Design review of a nanobody against a bacterial lipoyl-binding domain

The surface that the nanobody covered on its target, a bacterial lipoyl-binding domain-containing protein, consisted of several largely hydrophobic strands, a glycine-rich loop and a methionine-lysine turn. All structures and binding changes described here were computed, not measured.

Target sequence: MPGVIVEVRVEPGQEVAKGDILLILEAMKMQNEIRAADAGVVSAVHVAAHDTVGGGDKLVEFAPAAAAEE

Starting nanobody sequence: QVQLQESGGGLVQAGGSLRLSCAASGNISSLNPSGWYRQAPGKERELVAGIDSFGRTNYADSVKGRFTISRDNAKNTVYLQMNSLKPEDTAVYYCAVIVFRTRDRIRFEFYWGQGTQVTVSS

Structure prediction before any mutation:
């Protein structure tokens, strides 16, 4: 079952807090807000608005937690 | 690793009602979008109803006003109340769940139940 990226709200290097919206994905004809589970730093964004994505596709990656010290 | 178990299907006369249940177990959260699809013989599987983590719903035009989707987050269970059933509602009904995985990276997984038969006789 594919999904469609509606919006990407983060970029590599960006700090996020728990609960921040990272992207919006349309699936089941509903828009789904994908939120950060924890505070962190975005290390990669693999998608753009209007992309079709499948289950298991990488969407956003975070830096390792140890790099967030300082 | 999520398992979905549908129940509540069966044979019913036109105008009757059925209530489908879909219990989810495994590595799942209560915030997952869920829905019901159906597939009649020789047809493609179609979305019947969806419900998101905020309780927002979406229905196929053919079922609006007759079907109601709901969820019980404490039981990880999604329900489809089907009223005023018509012979054209006859199909295998599948529940579906989207699970977002957010550790280390963001991705999603999509899970289907095995299906439950609904047959509406005239």

Residues are numbered sequentially along each chain, not by an antibody scheme. In the starting model, the binder's CDR3 lay along the target from Val53 to Phe62, while CDR2 and several framework residues met target Met1 and the Met28-Lys29-Met30 turn. Every mutation was in the binder, and each round was built on and compared with the incumbent, the best design up to that point.

Round 1. With p.Gly35Ala in CDR1 and p.Gly50Arg in CDR2, predicted affinity sank below that of the starting design. The two glycines had only grazed target Met28 and Met30, respectively. The variant could not be placed on the target with confidence, so its contacts were unknown. Added side chains may have crowded the turn, but neither mutation could be blamed individually.

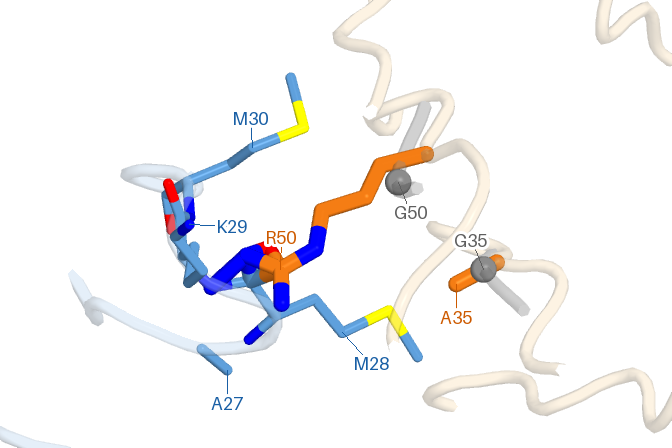
The p.Gly35Ala and p.Gly50Arg mutations near target Met28, Lys29 and Met30, with old side chains in gray, new ones in orange and target residues in blue. Only one of the repeated predictions is pictured each time, with dashes for its possible hydrogen bonds; a bond that most other predictions lack is treated as absent in the text.

Round 2. In the p.Arg56Ile variant, modelled recognition of the target was intact. In CDR2, Arg56 had brushed target Met30 and Gln31, and isoleucine brushed only Met30. Elsewhere, the backbone hydrogen bond from binder Asp104 to target Phe62 dropped out. Position 56 appeared peripheral, and the starting design remained the incumbent.

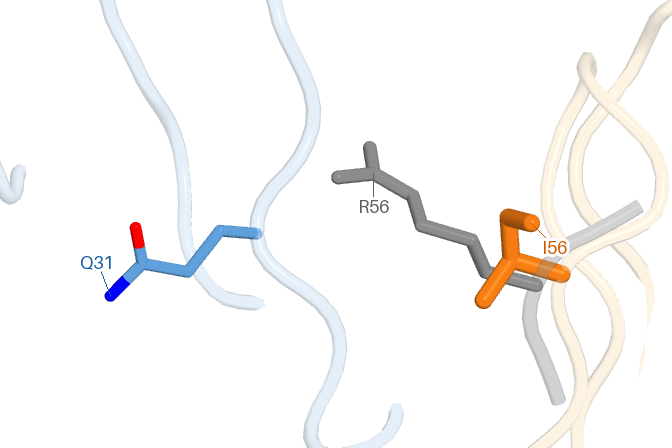
The p.Arg56Ile mutation beside target Gln31.

Round 3. For the CDR3 pair p.Ile98Arg and p.Arg107Glu, the binding prediction was greatly weakened relative to the incumbent. Ile98 had rested against target Met28, and Arg107 had lightly touched target Gly56, Asp57 and Leu59. No reliable complex emerged. A charge in place of a hydrophobic contact, or a carboxylate near target Asp57, could each have been costly, and the round did not separate them.

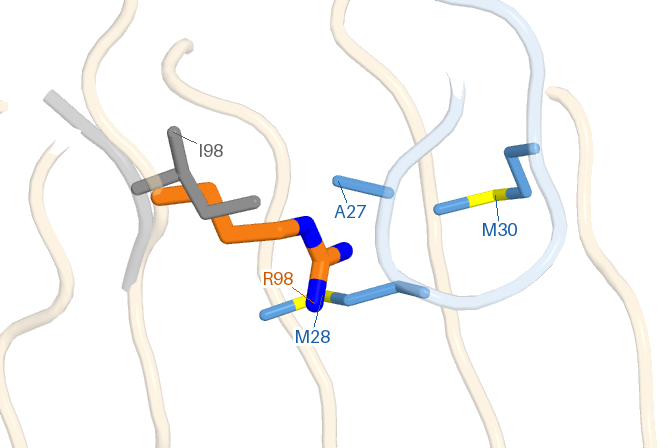
The p.Ile98Arg mutation, laid onto the earlier design's pose, with target Ala27, Met28 and Met30.

Round 4. Here p.Asp52Tyr and p.Phe108Met were examined, and together they diminished predicted binding. Asp52 in CDR2 had lain against target Met30. Phe108 in CDR3 had covered target Leu25, Val53, Gly54 and Gly55, with a backbone hydrogen bond to Gly56. Two contact sites changed at once and the variant's placement was uncertain, leaving the cause open.

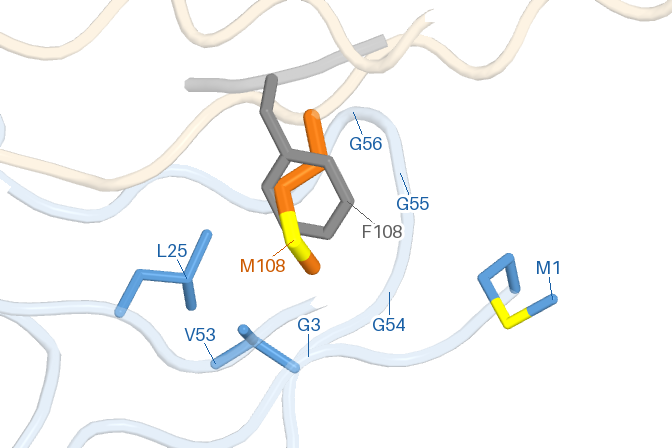
The p.Phe108Met mutation, laid onto the earlier design's pose, with target Leu25, Val53 and Gly54 to Gly56.

Round 5. Benchmarked against the incumbent, the variant carrying p.Ile51Pro and p.Phe108Trp ranked lower for predicted binding. Ile51 had made only marginal contact with target Met30, but proline removes a backbone NH and could have distorted CDR2. Tryptophan also put a larger ring at the site over target Leu25 and Val53. Without a dependable model of the complex, both explanations remained conjecture.

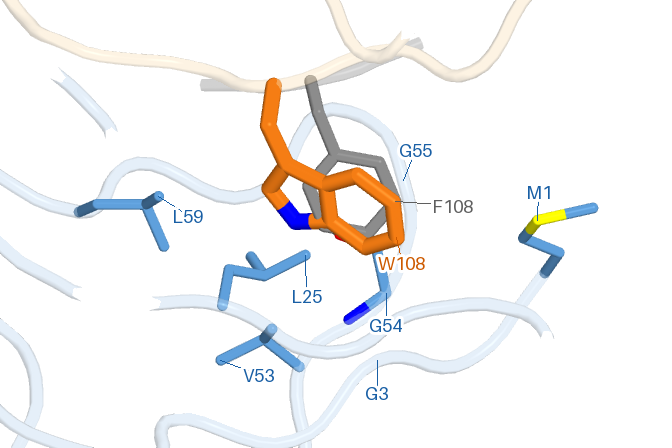
The p.Phe108Trp mutation with target Leu25, Val53, Gly54 and Gly55.

Round 6. The expected binding of p.Gly35Leu was far worse than that of the incumbent. Glycine had just reached target Met28, and the leucine variant had no trustworthy docked position. Because this mutation came alone, it suggested that position 35 had little room for a side chain, either against the target or within the nanobody. That was also consistent with round 1.

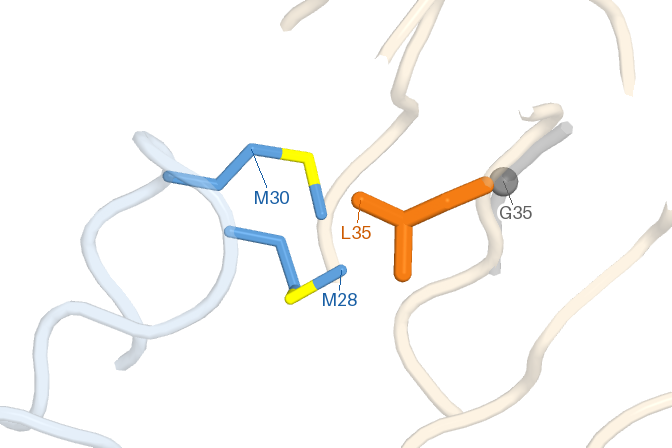
The p.Gly35Leu mutation near target Met28 and Met30.

Round 7. The p.Arg105Phe variant's predicted affinity rose above the incumbent's. In CDR3, Arg105 had leaned on target Lys58 and Glu61, bringing its positive charge close to the lysine's. Phenylalanine kept both contacts without that charge. The gain probably came from relieving repulsion while offering a flat surface to the aliphatic parts of the two target side chains. This variant became the incumbent.

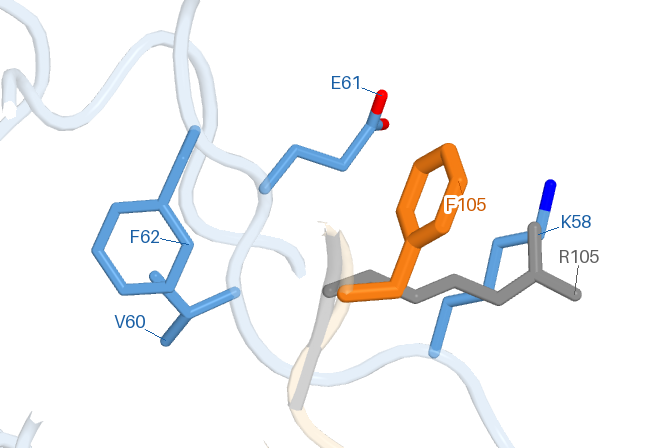
The p.Arg105Phe mutation with target Lys58, Val60, Glu61 and Phe62.

Round 8. In the p.Phe108Gly variant, modelled recognition of the target was poorer. The backbone hydrogen bond to target Gly56 survived, but the ring's contacts with Leu25, Val53, Gly54 and Gly55 disappeared. Binder Ile106 also lost contact with target Ile34. Backbone pairing alone was apparently insufficient here, with the hydrophobic patch left uncovered.

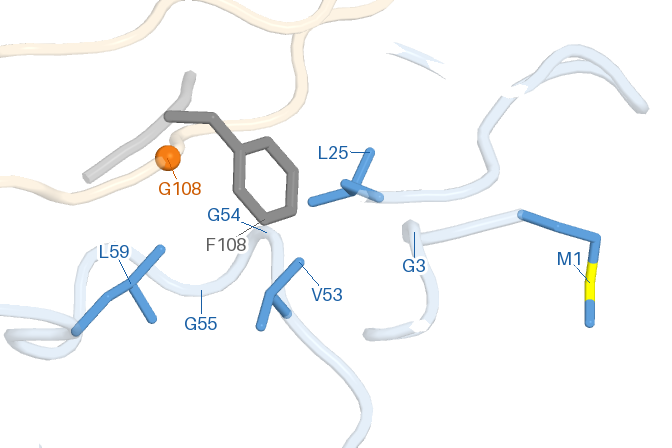
The p.Phe108Gly mutation with target Leu25, Val53, Gly54 and Gly55.

Round 9. For p.Asp104Ser with p.Ile106Val, both in CDR3, the binding prediction improved relative to the incumbent. Serine retained the backbone hydrogen bond to target Phe62. Valine gave up target Leu22 but still nestled against Ile34, Leu59, Val60 and Phe62, keeping the backbone bonds to Leu59 and Val60. Binder Thr102 gained a hydrogen bond to the backbone of target Ala37. Removing a negative charge near an acidic target may have helped, as may a smaller residue well suited to strand pairing. Neither mutation was isolated, and both were carried forward.

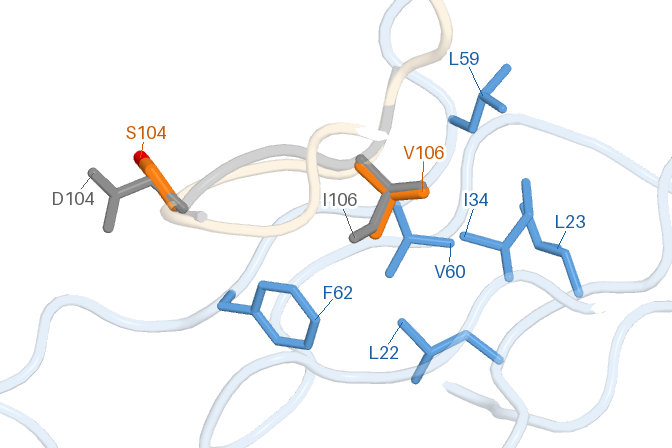
The p.Ile106Val and p.Asp104Ser mutations with target Leu22, Ile34, Leu59, Val60 and Phe62.

Round 10. Here p.Ile51Glu and p.Phe108Trp were examined, and predicted binding was sharply diminished. Glutamate grazed target Met30 as isoleucine had. Tryptophan kept the phenylalanine's contacts, reached target Pro2 and Gly3, and added a hydrogen bond to the backbone of Gly54. Binder Thr102 lost its bond to target Ala37, but the contacts hardly explained so large a drop. As in round 5, tryptophan came with a mutation at position 51, so its own effect stayed unknown.

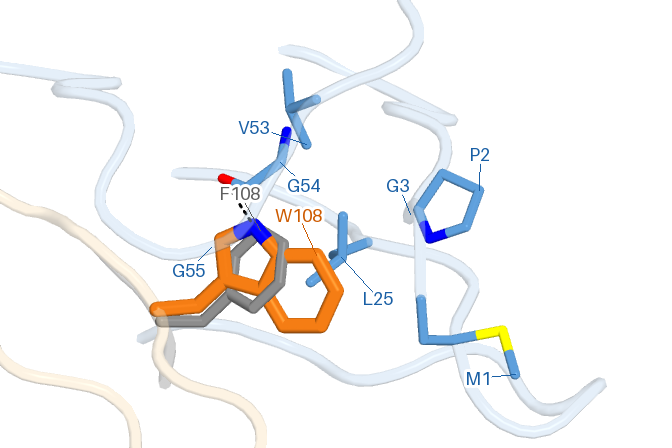
The p.Phe108Trp mutation with target Pro2, Gly3, Leu25, Val53 and Gly54.

Round 11. Benchmarked against the incumbent, the p.Val106Pro variant ranked far lower for predicted binding. Proline touched target Leu22, Val60 and Phe62, but lost the contacts with Ile34 and Leu59 and both backbone hydrogen bonds. Binder Thr102 traded its bond to target Ala37 for simple contact, binder Arg103 lost a salt bridge to target Asp38, and binder Pro33 left target Asn32. Lacking an amide hydrogen, proline probably broke the strand pairing and unsettled the surrounding loop.

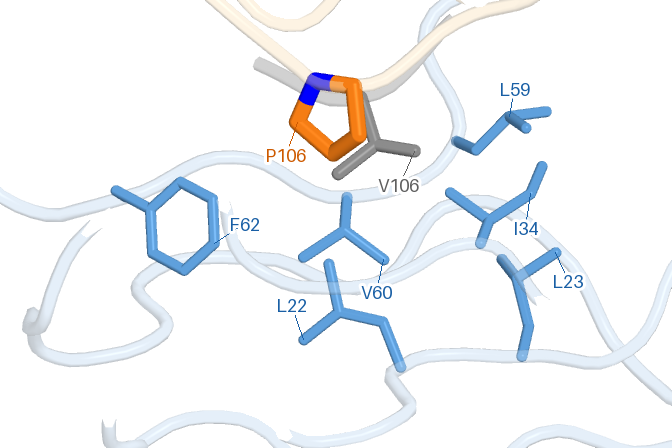
The p.Val106Pro mutation with target Leu22, Ile34, Leu59, Val60 and Phe62.

Round 12. The expected binding of p.Ser34Asn was about equal to that of the incumbent. Both serine and asparagine at this CDR1 position only skimmed target Met28 and Met30. Exchanging one small polar residue for another apparently mattered little at so slight a contact, and serine was retained.

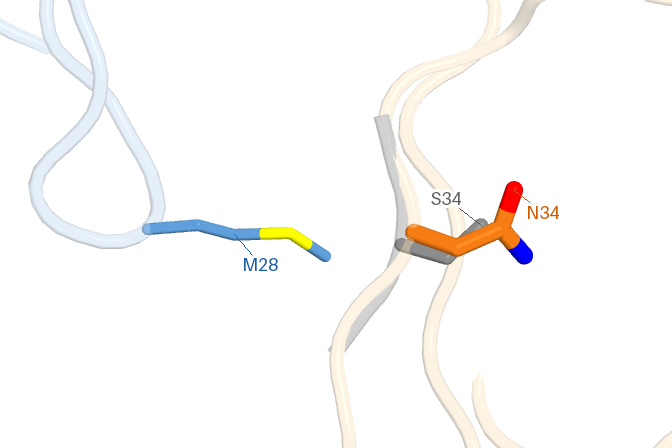
The p.Ser34Asn mutation near target Met28.

Round 13. With p.Ile98Val and p.Phe108Leu, predicted affinity stayed roughly level with the incumbent's. Position 98 moved from target Ala27 and Met28 to Met1. Leucine at 108 kept target Leu25 and the Gly56 backbone bond and gained Leu59, but left Val53, Gly54 and Gly55. Binder Phe110 spread onto target Pro2, Gly54 and Gly55, while binder Val106 lost target Ile34. The neighboring ring may have compensated for the smaller side chains. Neither mutation was kept.

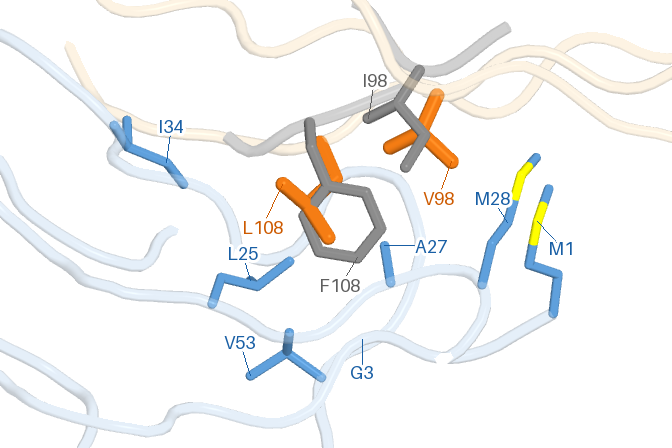
The p.Phe108Leu and p.Ile98Val mutations with target Met1, Leu25, Ala27, Met28 and Val53.

Round 14. In the p.Phe108Met variant, modelled recognition of the target was essentially preserved. Methionine still covered target Leu25, Val53 and Gly54 and kept the backbone bond to Gly56. Binder Phe110 took over target Gly55, and binder Val106 again lost target Ile34. The site seemed to need hydrophobic bulk more than aromaticity. This cast suspicion on p.Asp52Tyr in round 4, although the background design had since changed. Phe108 stayed in place.

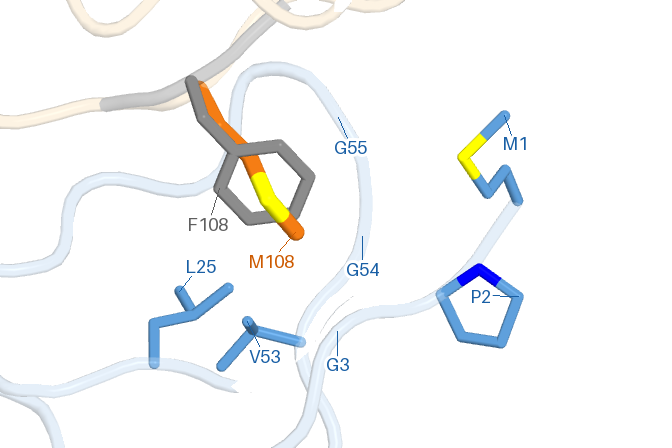
The p.Phe108Met mutation with target Leu25, Val53, Gly54 and Gly55.

Round 15. For p.Gly35Ile with p.Asn58Tyr, the binding prediction was severely weakened relative to the incumbent. Isoleucine pressed against target Met28, which glycine had only grazed, and the binder's framework Leu47 lost its contact with that methionine. In CDR2, Asn58 had brushed target Met28, Lys29 and Met30, whereas tyrosine brushed only Lys29. Crowding at position 35 fitted rounds 1 and 6, though a cost from tyrosine could not be excluded.

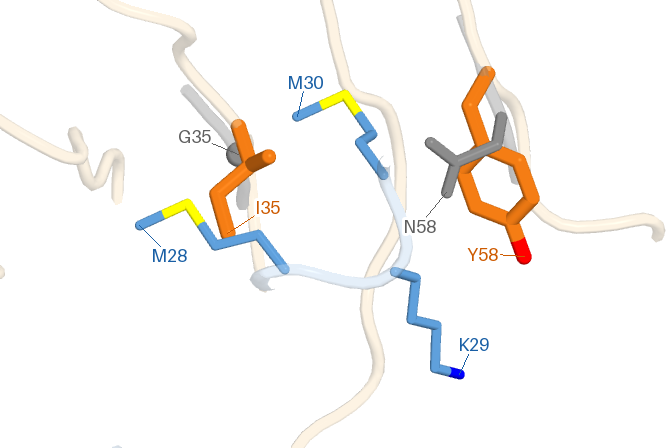
The p.Asn58Tyr and p.Gly35Ile mutations with target Met28, Lys29 and Met30.

Round 16. Here p.Pro33Trp and p.Asn58Pro were examined, and they greatly reduced predicted binding. In CDR1, Pro33 had sat against target Asn32, while tryptophan instead met Met30, as did the new proline at 58. Binder Trp112 gained target Met28, but binder Leu47 lost both Met28 and Lys29. The turn appeared to have been reseated less favorably, and either mutation could have been responsible.

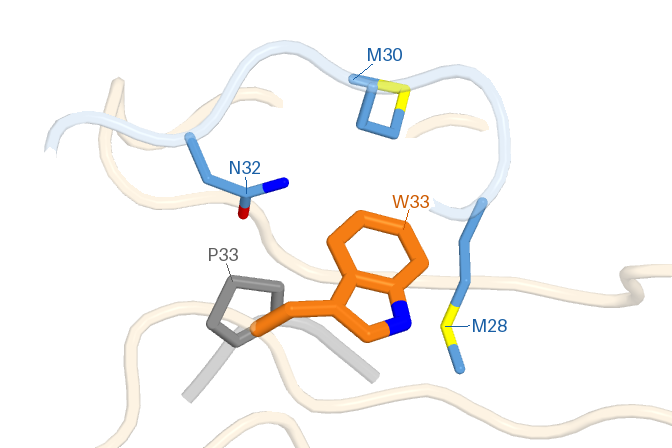
The p.Pro33Trp mutation with target Met28, Met30 and Asn32.

Round 17. Benchmarked against the incumbent, the variant carrying p.Asn58Trp and p.Ile98Leu ranked higher for predicted binding. Tryptophan replaced the asparagine's glancing contacts with firm packing against target Lys29. Leucine only skimmed target Ala27, Met28 and Asn32, where isoleucine had rested on the first two. A broad indole ring suits a lysine side chain and offered a plausible explanation, but the mutations were not tested separately. Both entered the incumbent.

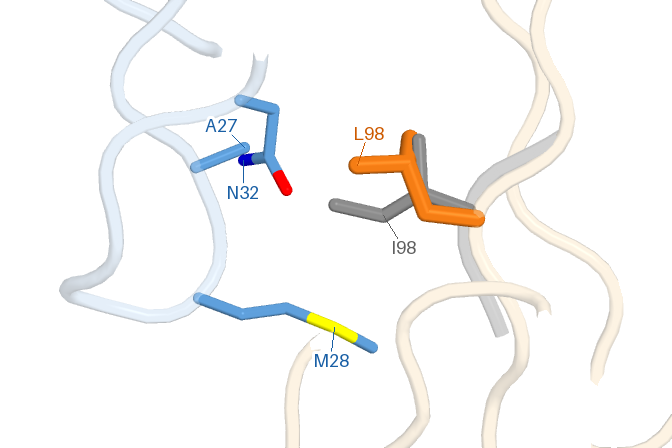
The p.Ile98Leu mutation with target Ala27, Met28 and Asn32.

Round 18. The expected binding of p.Phe54Tyr with p.Phe110Tyr was better than that of the incumbent. In CDR2, Phe54 had made no consistent target contact, whereas tyrosine lay against target Glu33 and hydrogen-bonded to Glu33 and Arg35. In CDR3, Tyr110 covered target Met1 and Met28 as phenylalanine had. The new polar contacts at 54 were the likelier source of the gain, although only the pair was assessed. Both were carried forward.

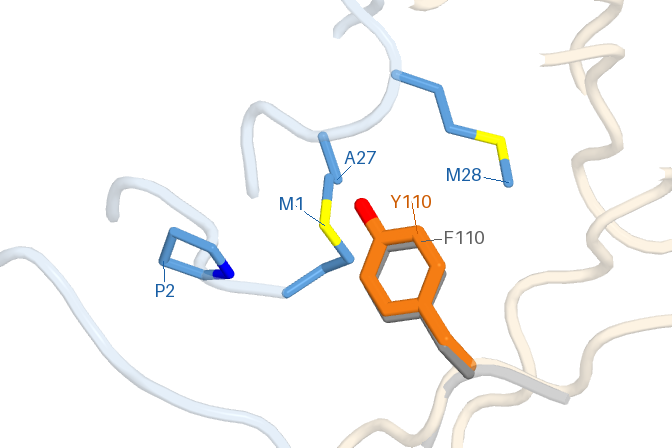
The p.Phe110Tyr mutation with target Met1, Pro2, Ala27 and Met28.

Round 19. The p.Arg107Asn variant's predicted affinity stayed about level with the incumbent's. Asparagine rested on target Gly56 as arginine had. Binder Glu109 gained contact with target Gly55 and a hydrogen bond to the backbone of Gly56, with no clear net benefit. A positive charge at 107 thus seemed dispensable, though this did not clear the glutamate of round 3. Arg107 was retained.

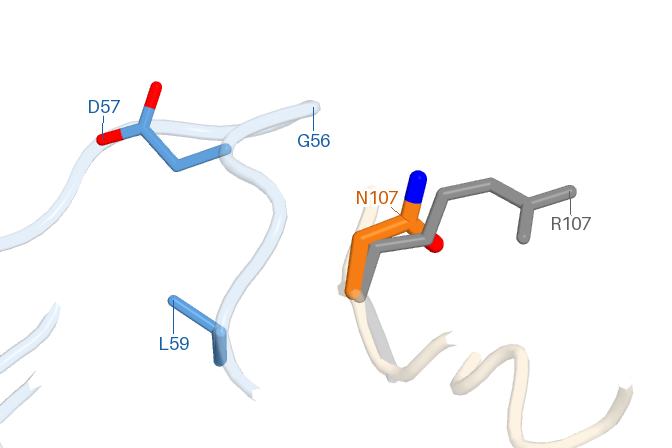
The p.Arg107Asn mutation with target Gly56, Asp57 and Leu59.

The best design overall came from round 18 and carried p.Phe54Tyr, p.Asn58Trp, p.Ile98Leu, p.Asp104Ser, p.Arg105Phe, p.Ile106Val and p.Phe110Tyr. Its predicted binding was far better than that of the starting design, and its interface was modelled with confidence.

Final nanobody sequence: QVQLQESGGGLVQAGGSLRLSCAASGNISSLNPSGWYRQAPGKERELVAGIDSYGRTWYADSVKGRFTISRDNAKNTVYLQMNSLKPEDTAVYYCAVLVFRTRSFVRFEYYWGQGTQVTVSS

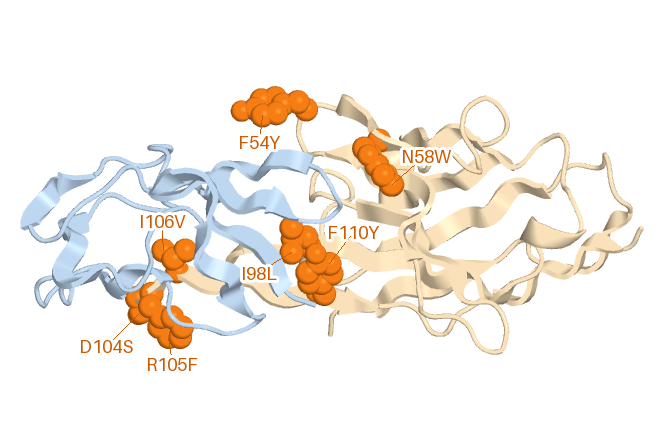
The whole final complex, with the target in pale blue, the binder in pale orange and the side chains that differ from the start as orange spheres.

Against this target, the predictions favored a CDR3 paired like a strand, with binder positions 104, 106 and 108 bonded through their backbones to target Phe62, Val60, Leu59 and Gly56. Position 106 suited a branched hydrophobic residue facing target Ile34 and Leu59. Position 108 needed a sizeable hydrophobic side chain over target Leu25, with phenylalanine and methionine comparable and leucine tolerated in a paired change. Beside target Lys58, phenylalanine at 105 was preferred to arginine. Binder Thr102 and Arg103 added polar links to the target's Arg35 and Ala37 backbone and to Asp38.

Elsewhere, the favored design placed binder Trp58 and Leu47 against target Lys29, Tyr54 against target Glu33 and Arg35, and Tyr37, Tyr110 and Trp112 around target Met1. It kept position 98 aliphatic. The choices at 54, 58, 98, 104 and 110, like valine at 106, were supported only as parts of pairs. The predictions argued most directly against bulk at binder position 35, proline at 106 and glycine at 108. On weaker evidence from paired mutations, they also favored leaving binder Pro33, Gly50, Ile51 and Asp52 unchanged, and avoiding proline at 58, arginine at 98 and glutamate at 107.